# Designing a nanobody against RuvA

The target is the bacterial Holliday junction branch migration complex subunit RuvA.

Target sequence: MIALLKGTLIEKTPEVVIVDAGGVGYEVFIPLSTFYDLPAPGAPATLHIHTRLREDSLRLFGFFSLQEKQIFEVLIGINKVGPKLALAILSGLPFQELWAAVSSNDVARLSAIPGVGKKTAERLALELRDKLAAPVGQQGEAAPVSSNPMRDDALSALINLGYKKPDAEKALDRLNEKGTTDSIETLIRDSLNLLSSDKRK

Starting nanobody, numbered sequentially along the chain: QVQLQESGGGLVQPGGSLRLSCIASGRTSSIDAMGWFRQVPGKERTFVSGIDLESDSTYYVNSVKGRFTISRDRAKNTVYLQMNSLKPEDTAVYYCAALRIPLWRQYWGQGTQVTVSS

This is the structural model for those sequences.
């Protein structure tokens, strides 16, 4: 996977750039926000890259900031939202405006984005709003305060790998009862071993 | 993990002003945006204002635009909401929120009461 590309900017259009890195010209699809932040052709450029590998194609999507790349990756995780639509959404609103529209279920604002129809706007609002759901104060309940940030990071990683939250919490609780954890990598590895063992029996 | 603590709520007359503060602690370096929501009893929390911590770009809902100003103090990990020309319909519990873009995860504070009455 290509995660970062540093080279000389050879061509620059609103939709695509070519970056020369070590004598290889990489075609990189970009949002309009990245186009405005990149220098003129001939200058050095660094892009955060999302690599999309298909059976018969390799496409690079590039972003001036890590924040933009991360928003893109959240968006393409939504059903019926592909890379082209995700770039259009990034080009169409600032991030905090997306946050506001999703939080307010503002389908009209989302559907004002070129290429986003009413059904897609409703899906965006629903799926992104569901991801915002956190236990802290949502229904007047006090959220548990974690004193173990490493556990919280490991839990997030396990959920991202597709494990259910209760199963991941149980695995982490077992390891915590043993009382030693050297690193987040060890915690994730040992949790995966527990979860895999339980599932395969 | 992120902890948020609001302060600055209280009772004011219509037309008055308040400044809310929200101090972020814990793993604050990974927060991408902070903002304010408010909740009237029996209704959902609604978005009020947000600030992008990378660009300082701000956003306001129409009902508060021109009256409320969101800002931040980077050194203190604090976000402010200056509320001017307060109206009775601004009466609510105000919650600070923080967003991390990875996993689209949001964190809440405990809330602070704002009451606007004559």
């Amino acid at each position: 996977m290509i995660a970062l590309l540093k080279g000389t900017l050879i061509e620059k259009t609103p939709e695509v750039v070519i970056v020369d890195a070590g004598g290889v010209g990489y075609e990189v699809f970009i949002p309009l926000s990245t186009f405005y932040d990149l220098p003129a052709p001939g200058a050095p450029a660094t892009l955060h890259i999302h690599t999309r590998l298909r059976e018969d194609s390799l496409r690079l999507f590039g972003f001036f900031s890590l924040q933009e790349k991360q928003i893109f990756e959240v968006l393409i995780g939504i059903n019926k939202v592909g890379p082209k639509l995700a770039l259009a959404i990034l080009s169409g609103l600032p991030f905090q405006e997306l946050w506001a529209a999703v939080s307010s279920n503002d389908v009209a604002r989302l559907s004002a984005i070129p290429g986003v129809g009413k059904k897609t706007a409703e899906r965006l609002a629903l799926e992104l709003r569901d991801k915002l759901a956190a236990p802290v104060g949502q229904q007047g309940e006090a959220a548990p305060v974690s004193s173990n940030p490493m556990r919280d990071d490991a839990l997030s990683a396990l959920i991202n790998l597709g494990y259910k939250k209760p199963d991941a919490e149980k695995a982490l609780d077992r390891l915590n009862e043993k009382g030693t954890t050297d690193s987040i990598e060890t915690l994730i590895r040992d949790s995966l071993n527990l979860l895999s063992s339980d599932k395969r029996k | 993990q992120v902890q948020l603590q609001e302060s600055g709520g209280g009772l004011v007359q219509p037309g008055g002003s308040l400044r809310l503060s929200c101090i972020a602690s814990g793993r604050t370096s990974s927060i991408d945006a902070m903002g304010w929501f408010r909740q009237v009893p029996g209704k959902e929390r609604t978005f009020v204002s947000g600030i992008d911590l990378e660009s300082d770009s701000t956003y306001y809902v129409n009902s508060v635009k021109g009256r409320f100003t969101i800002s931040r103090d980077r050194a203190k990990n604090t976000v402010y909401l200056q509320m001017n020309s307060l109206k009775p319909e601004d009466t609510a519990v105000y919650y600070c929120a923080a967003l991390r873009i990875p996993l689209w995860r949001q964190y809440w504070g405990q809330g602070t009461q704002v009451t606007v009455s004559s």

All structures and outcomes here are computed predictions, and none has been tested experimentally.

## 1. Ile101→Leu

Ile101→Leu in the binder's CDR3 is expected to reduce affinity greatly. Leucine lies against the same target residues as isoleucine: Gln67, Gln70, Ile71 and Phe95. The pose moves, separating binder Phe47 from target Ser103 and adding a salt bridge from binder Arg100 to target Asp153. These contacts don't account for so large a drop.

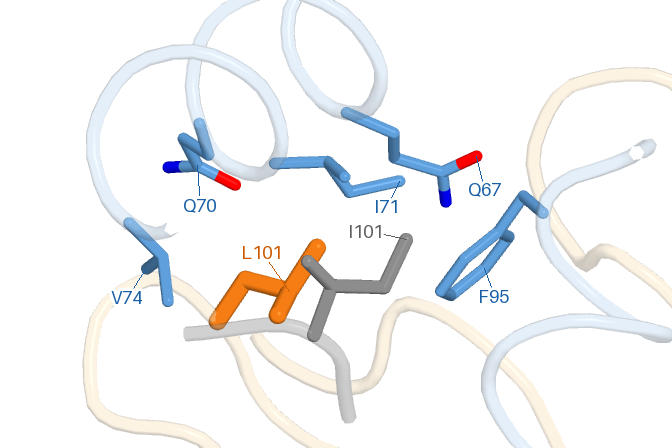
Ile101→Leu by target Gln67, Gln70, Ile71 and Phe95, with the old side chain gray, the new one orange and target residues blue. The close-ups each come from a single predicted structure, whose polar contacts are dashed; the text follows the consensus of the predictions, so the two can differ.

## 2. Ala33→Ile

With Ala33→Ile in CDR1, the variant ranks worse. Alanine sits against target Phe95 and Trp99. Isoleucine touches both and reaches Gln96 too, but the binder shifts, suggesting that this spot has little room for a branched side chain.

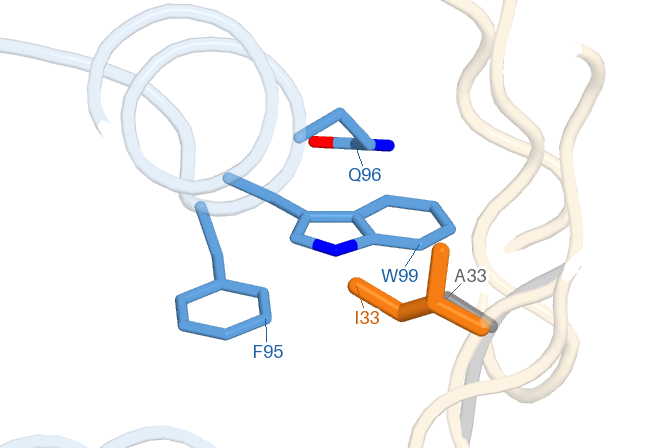
Ala33→Ile near target Phe95, Gln96 and Trp99, with the old binder overlaid on the new pose.

## 3. Pro102→Thr

Pro102→Thr in CDR3 leaves predicted affinity about the same. Proline rests against target Gln70, whereas threonine hydrogen-bonds to it. That amide side chain seems to accept either kind of partner.

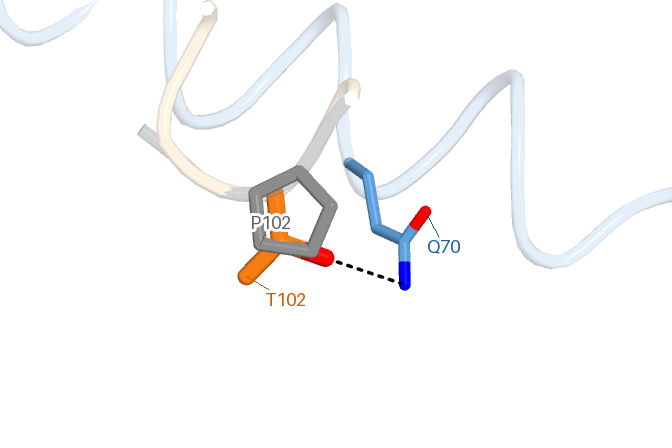
Pro102→Thr beside target Gln70, with the old binder overlaid on the new pose.

## 4. Asp52→Thr and Trp104→Glu

The predicted effect of Asp52→Thr in CDR2 with Trp104→Glu in CDR3 is strongly negative, and no reliable binding arrangement emerges. In the baseline, Asp52 hydrogen-bonds to target Gln67. Trp104 nestles among target Val74, Phe95, Leu98, Leu128, Lys131 and Leu132, and hydrogen-bonds to the Leu128 backbone. A carboxylate should suit that mostly hydrophobic pocket poorly, though the pairing prevents assigning blame.

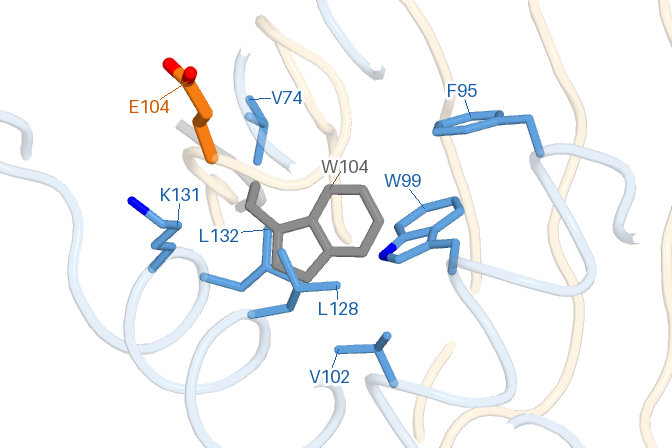
Trp104→Glu among target Val74, Phe95, Trp99, Leu128, Lys131 and Leu132.

## 5. Ser29→Tyr and Asp32→Asn

Together, Ser29→Tyr and Asp32→Asn in CDR1 are expected to enhance affinity, and this variant becomes the baseline. Serine had no lasting contact, while tyrosine reaches target Met150 and Ile184 and hydrogen-bonds to Asp153. Asn32, like the aspartate, only brushes target Gln67 and Gln70. The gain could come from tyrosine's reach, the removal of a charge, or both.

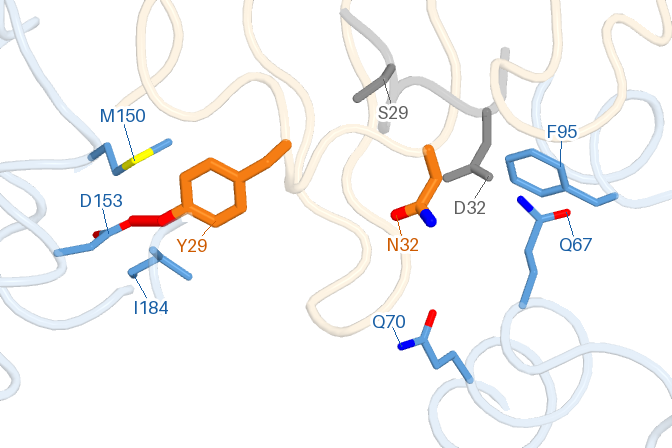
Ser29→Tyr and Asp32→Asn with target Gln67, Gln70, Phe95, Met150, Asp153 and Ile184.

## 6. Asp52→Asn and Gln106→Ala

Combining Asp52→Asn in CDR2 with Gln106→Ala in CDR3 ranks worse. Asn52 keeps the contacts with target Gln67 and Gln96. Ala106 still touches target Leu132 but cannot make glutamine's hydrogen bond to Trp99, and the pose shifts. That missing bond is a plausible cause, although the lost charge at 52 may also matter.

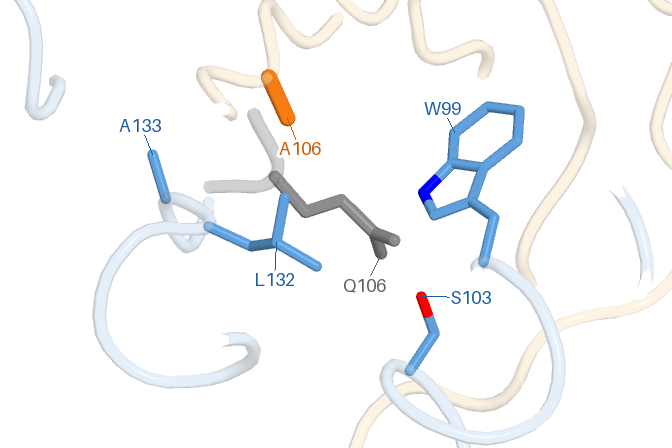
Gln106→Ala near target Trp99, Ser103, Leu132 and Ala133.

## 7. Tyr59→Asn

Tyr59→Asn in CDR2 ranks about level with the baseline, which stays. Tyrosine covers target Gln96, Glu97 and Ala100. Asparagine gives up Ala100 but hydrogen-bonds to the Gln96 backbone, so polar contact may compensate for the missing ring.

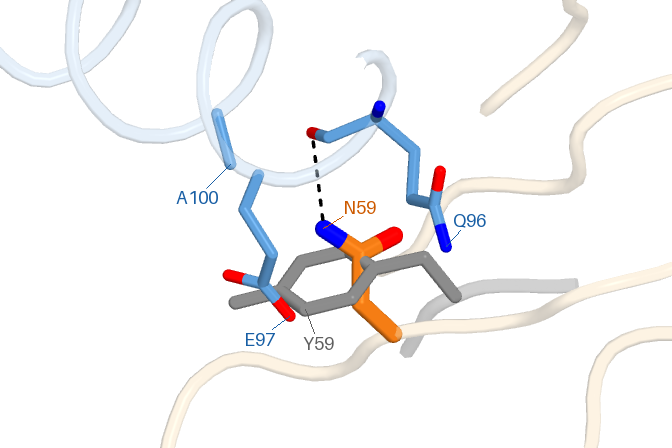
Tyr59→Asn alongside target Gln96, Glu97 and Ala100.

## 8. Asp52→Phe

For Asp52→Phe, the predicted effect is negative. The ring retains contact with target Gln96 and reaches Trp99, but cannot hydrogen-bond to Gln67. Binder Ala33, Leu99 and Trp104 all lose touch with target Phe95, so the added bulk appears to disrupt neighboring packing.

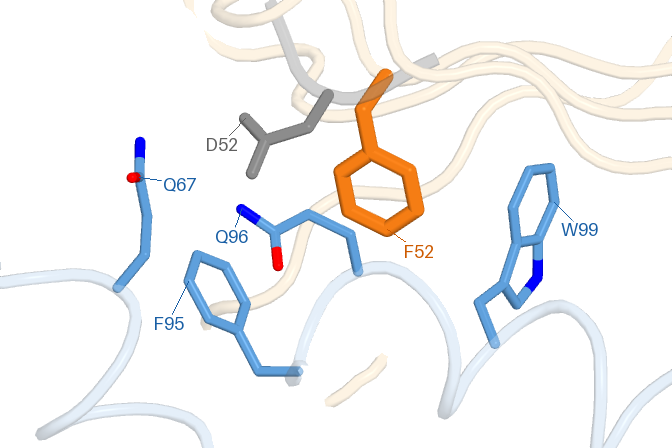
Asp52→Phe with target Gln67, Phe95, Gln96 and Trp99.

## 9. Glu54→His

Glu54→His in CDR2 makes no appreciable difference to predicted affinity and is not kept. Glutamate only grazes target Gln67 in this baseline. Histidine presses against it and forms a hydrogen bond, as does binder Asn32. Extra contacts around this glutamine evidently don't guarantee a gain.

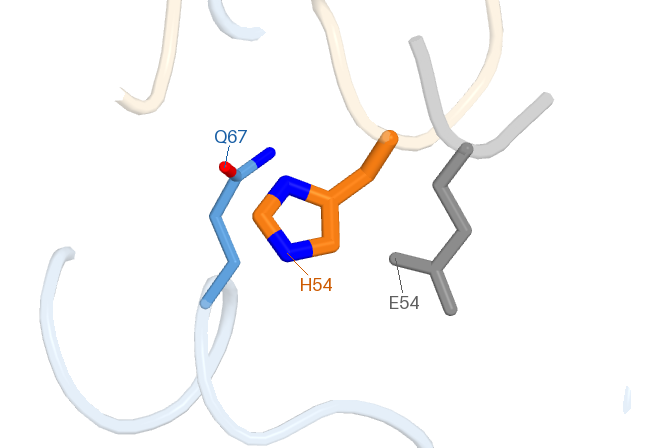
Glu54→His next to target Gln67.

## 10. Ile101→Leu with Tyr29 and Asn32 present

On the current baseline, Ile101→Leu ranks better and is carried forward. Leucine retains target Gln70, Ile71 and Phe95 but lets go of Gln67. Binder Glu54 now meets Gln67 and hydrogen-bonds to target Ser65, while binder Asn32 settles against target Phe95.

The same change did badly in variant 1, and the backgrounds differ only at 29 and 32. Leucine's value therefore seems to depend on the neighboring CDR1.

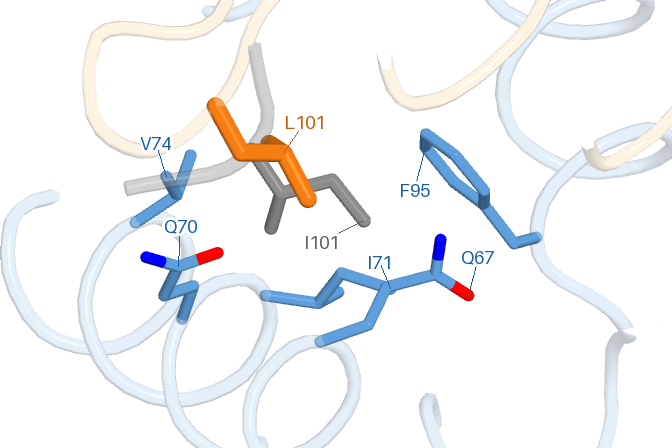
Ile101→Leu amid target Gln67, Gln70, Ile71, Val74 and Phe95.

## 11. Gly26→Ala

The predicted effect of Gly26→Ala in CDR1 is positive, making this the new baseline. Glycine only skimmed target Pro149, and alanine has no persistent contact. The pose adjusts, and binder Leu101 gains contact with target Gln67. Alanine may restrict the loop's flexibility, but its own contacts offer no explanation.

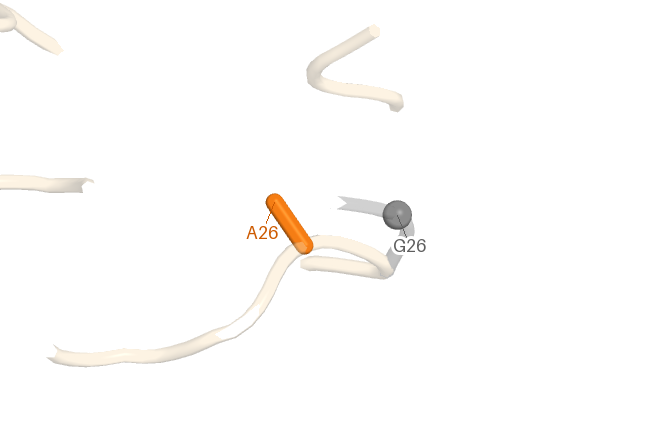
Gly26→Ala, with the old binder overlaid on the new pose and no target residue near enough to draw.

## 12. Asp52→Asn and Thr58→Leu

Asp52→Asn plus Thr58→Leu, both in CDR2, ranks far worse. Asn52 still hydrogen-bonds to target Gln67 but leaves Phe95, and position 58 loses its backbone hydrogen bond to target Gln96. As the pose moves, further bonds break: binder Asn32 to target Gln67, binder Glu54 to target Ser65, and binder Trp104 to target Leu132. Either change could be responsible.

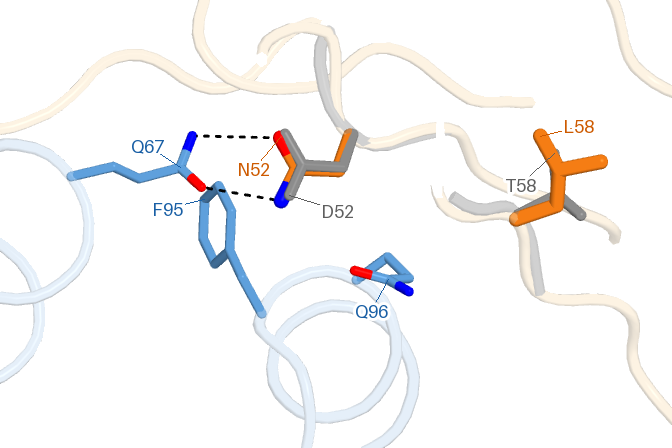
Asp52→Asn and Thr58→Leu near target Gln67, Phe95 and Gln96, with the old binder overlaid on the new pose.

## 13. Asp52→Glu

Asp52→Glu is expected to reduce affinity. Glutamate preserves the charge, the hydrogen bond to target Gln67 and the contact with Phe95. However, binder Glu54 pulls away from target Ser65 and Gln67. Since no variant replacing Asp52 has matched its baseline, aspartate's particular size and chemistry may help arrange this region.

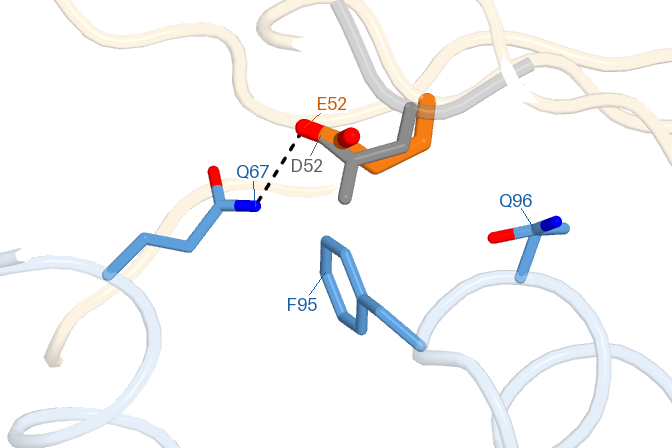
Asp52→Glu beside target Gln67, Phe95 and Gln96.

## 14. Ser57→Ala and Pro102→Ser

Pairing Ser57→Ala in CDR2 with Pro102→Ser in CDR3 has a strongly negative predicted effect. Position 57 stays marginal to target Gln96, while Ser102 largely loses proline's contact with target Gln70. The pose shifts, and binder Asn32 and Glu54 lose their hydrogen bonds to the target. Threonine was tolerated at 102 earlier, so losing proline's rigidity is an incomplete explanation, and Ala57 may contribute.

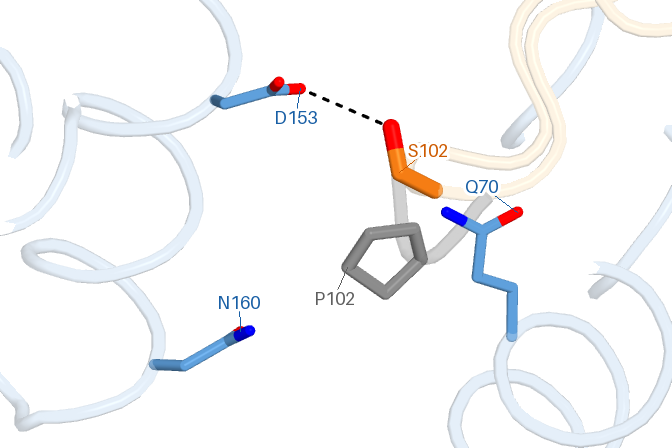
Pro102→Ser with target Gln70, Asp153 and Asn160.

## 15. Leu101→Ile

The reversion Leu101→Ile ranks worse. Both isomers touch target Gln67, Gln70, Ile71 and Phe95, but with isoleucine, binder Glu54, Thr58 and Gln106 lose hydrogen bonds to target Ser65, Gln96 and Leu132, respectively. In this background, branching closer to the backbone may subtly alter how the loops seat.

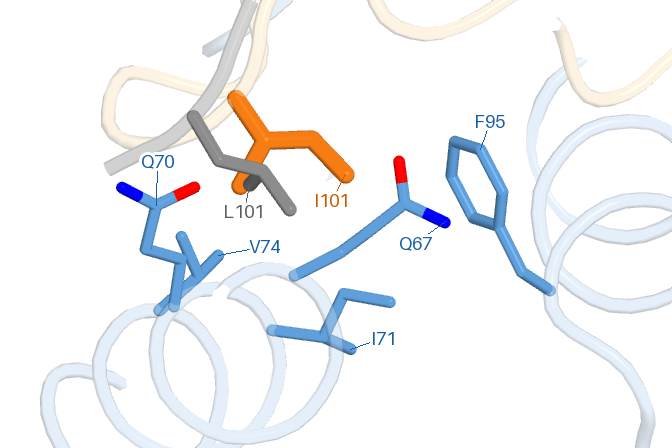
Leu101→Ile by target Gln67, Gln70, Ile71, Val74 and Phe95.

## 16. Asn32→His

Asn32→His in CDR1 is expected to reduce affinity. Histidine stays against target Gln67 and Phe95, but its hydrogen bond goes to Gln70 instead of Gln67. Binder Asp52 also loses contact with target Phe95, suggesting that the compact amide fits this cluster better.

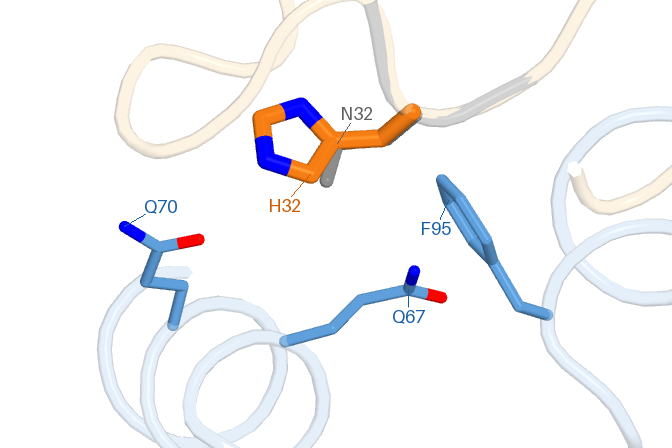
Asn32→His near target Gln67, Gln70 and Phe95, with the old binder overlaid on the new pose.

## 17. Leu99→Arg

With Leu99→Arg in CDR3, the variant ranks far worse and yields no dependable model of the complex. Leucine lies against the rings of target Phe95 and Trp99. Burying a long, charged side chain in that hydrophobic patch is probably too costly.

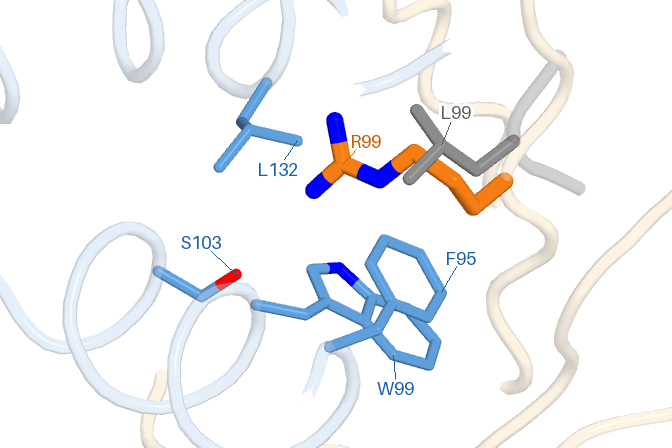
Leu99→Arg with target Phe95, Trp99, Ser103 and Leu132.

## What the predictions favor

The best design is variant 11, carrying Gly26→Ala, Ser29→Tyr, Asp32→Asn and Ile101→Leu. It ranks far better than the start, and its interface is predicted with confidence.

Final sequence: QVQLQESGGGLVQPGGSLRLSCIASARTYSINAMGWFRQVPGKERTFVSGIDLESDSTYYVNSVKGRFTISRDRAKNTVYLQMNSLKPEDTAVYYCAALRLPLWRQYWGQGTQVTVSS

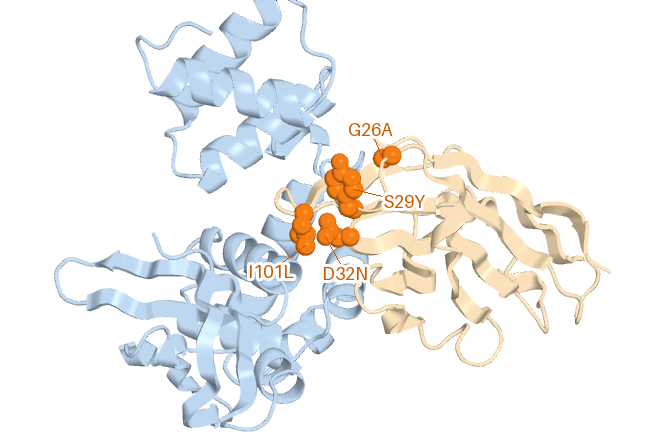
The final complex, with the target pale blue, the binder pale orange and side chains that differ from the start as orange spheres.

The predictions favor hydrophobic coverage of target Phe95 and Trp99, with a small residue at binder position 33 and leucine at 99. Binder Trp104 fills the adjoining pocket, and framework Phe37 and Phe47 also cover target Trp99. Leucine is preferred at 101, but only with the altered CDR1. Alanine at 26 seems to help indirectly, and Tyr29 has no steady contact in the final model, so its role is uncertain.

Around this core, the models favor compact polar residues, Asn32 and Asp52, facing target Gln67. The final design also has hydrogen bonds from binder Glu54, Thr58 and Gln106 to target Ser65, Gln96 and Trp99, respectively, and an untested salt bridge from binder Glu44 to target Arg129. Binder positions 54, 59 and 102 each tolerated a polar alternative in earlier baselines.

The predictions argue against charge in the hydrophobic core, extra bulk at binder positions 32, 33 or 52, and assuming that a change behaves the same way once its neighbors differ.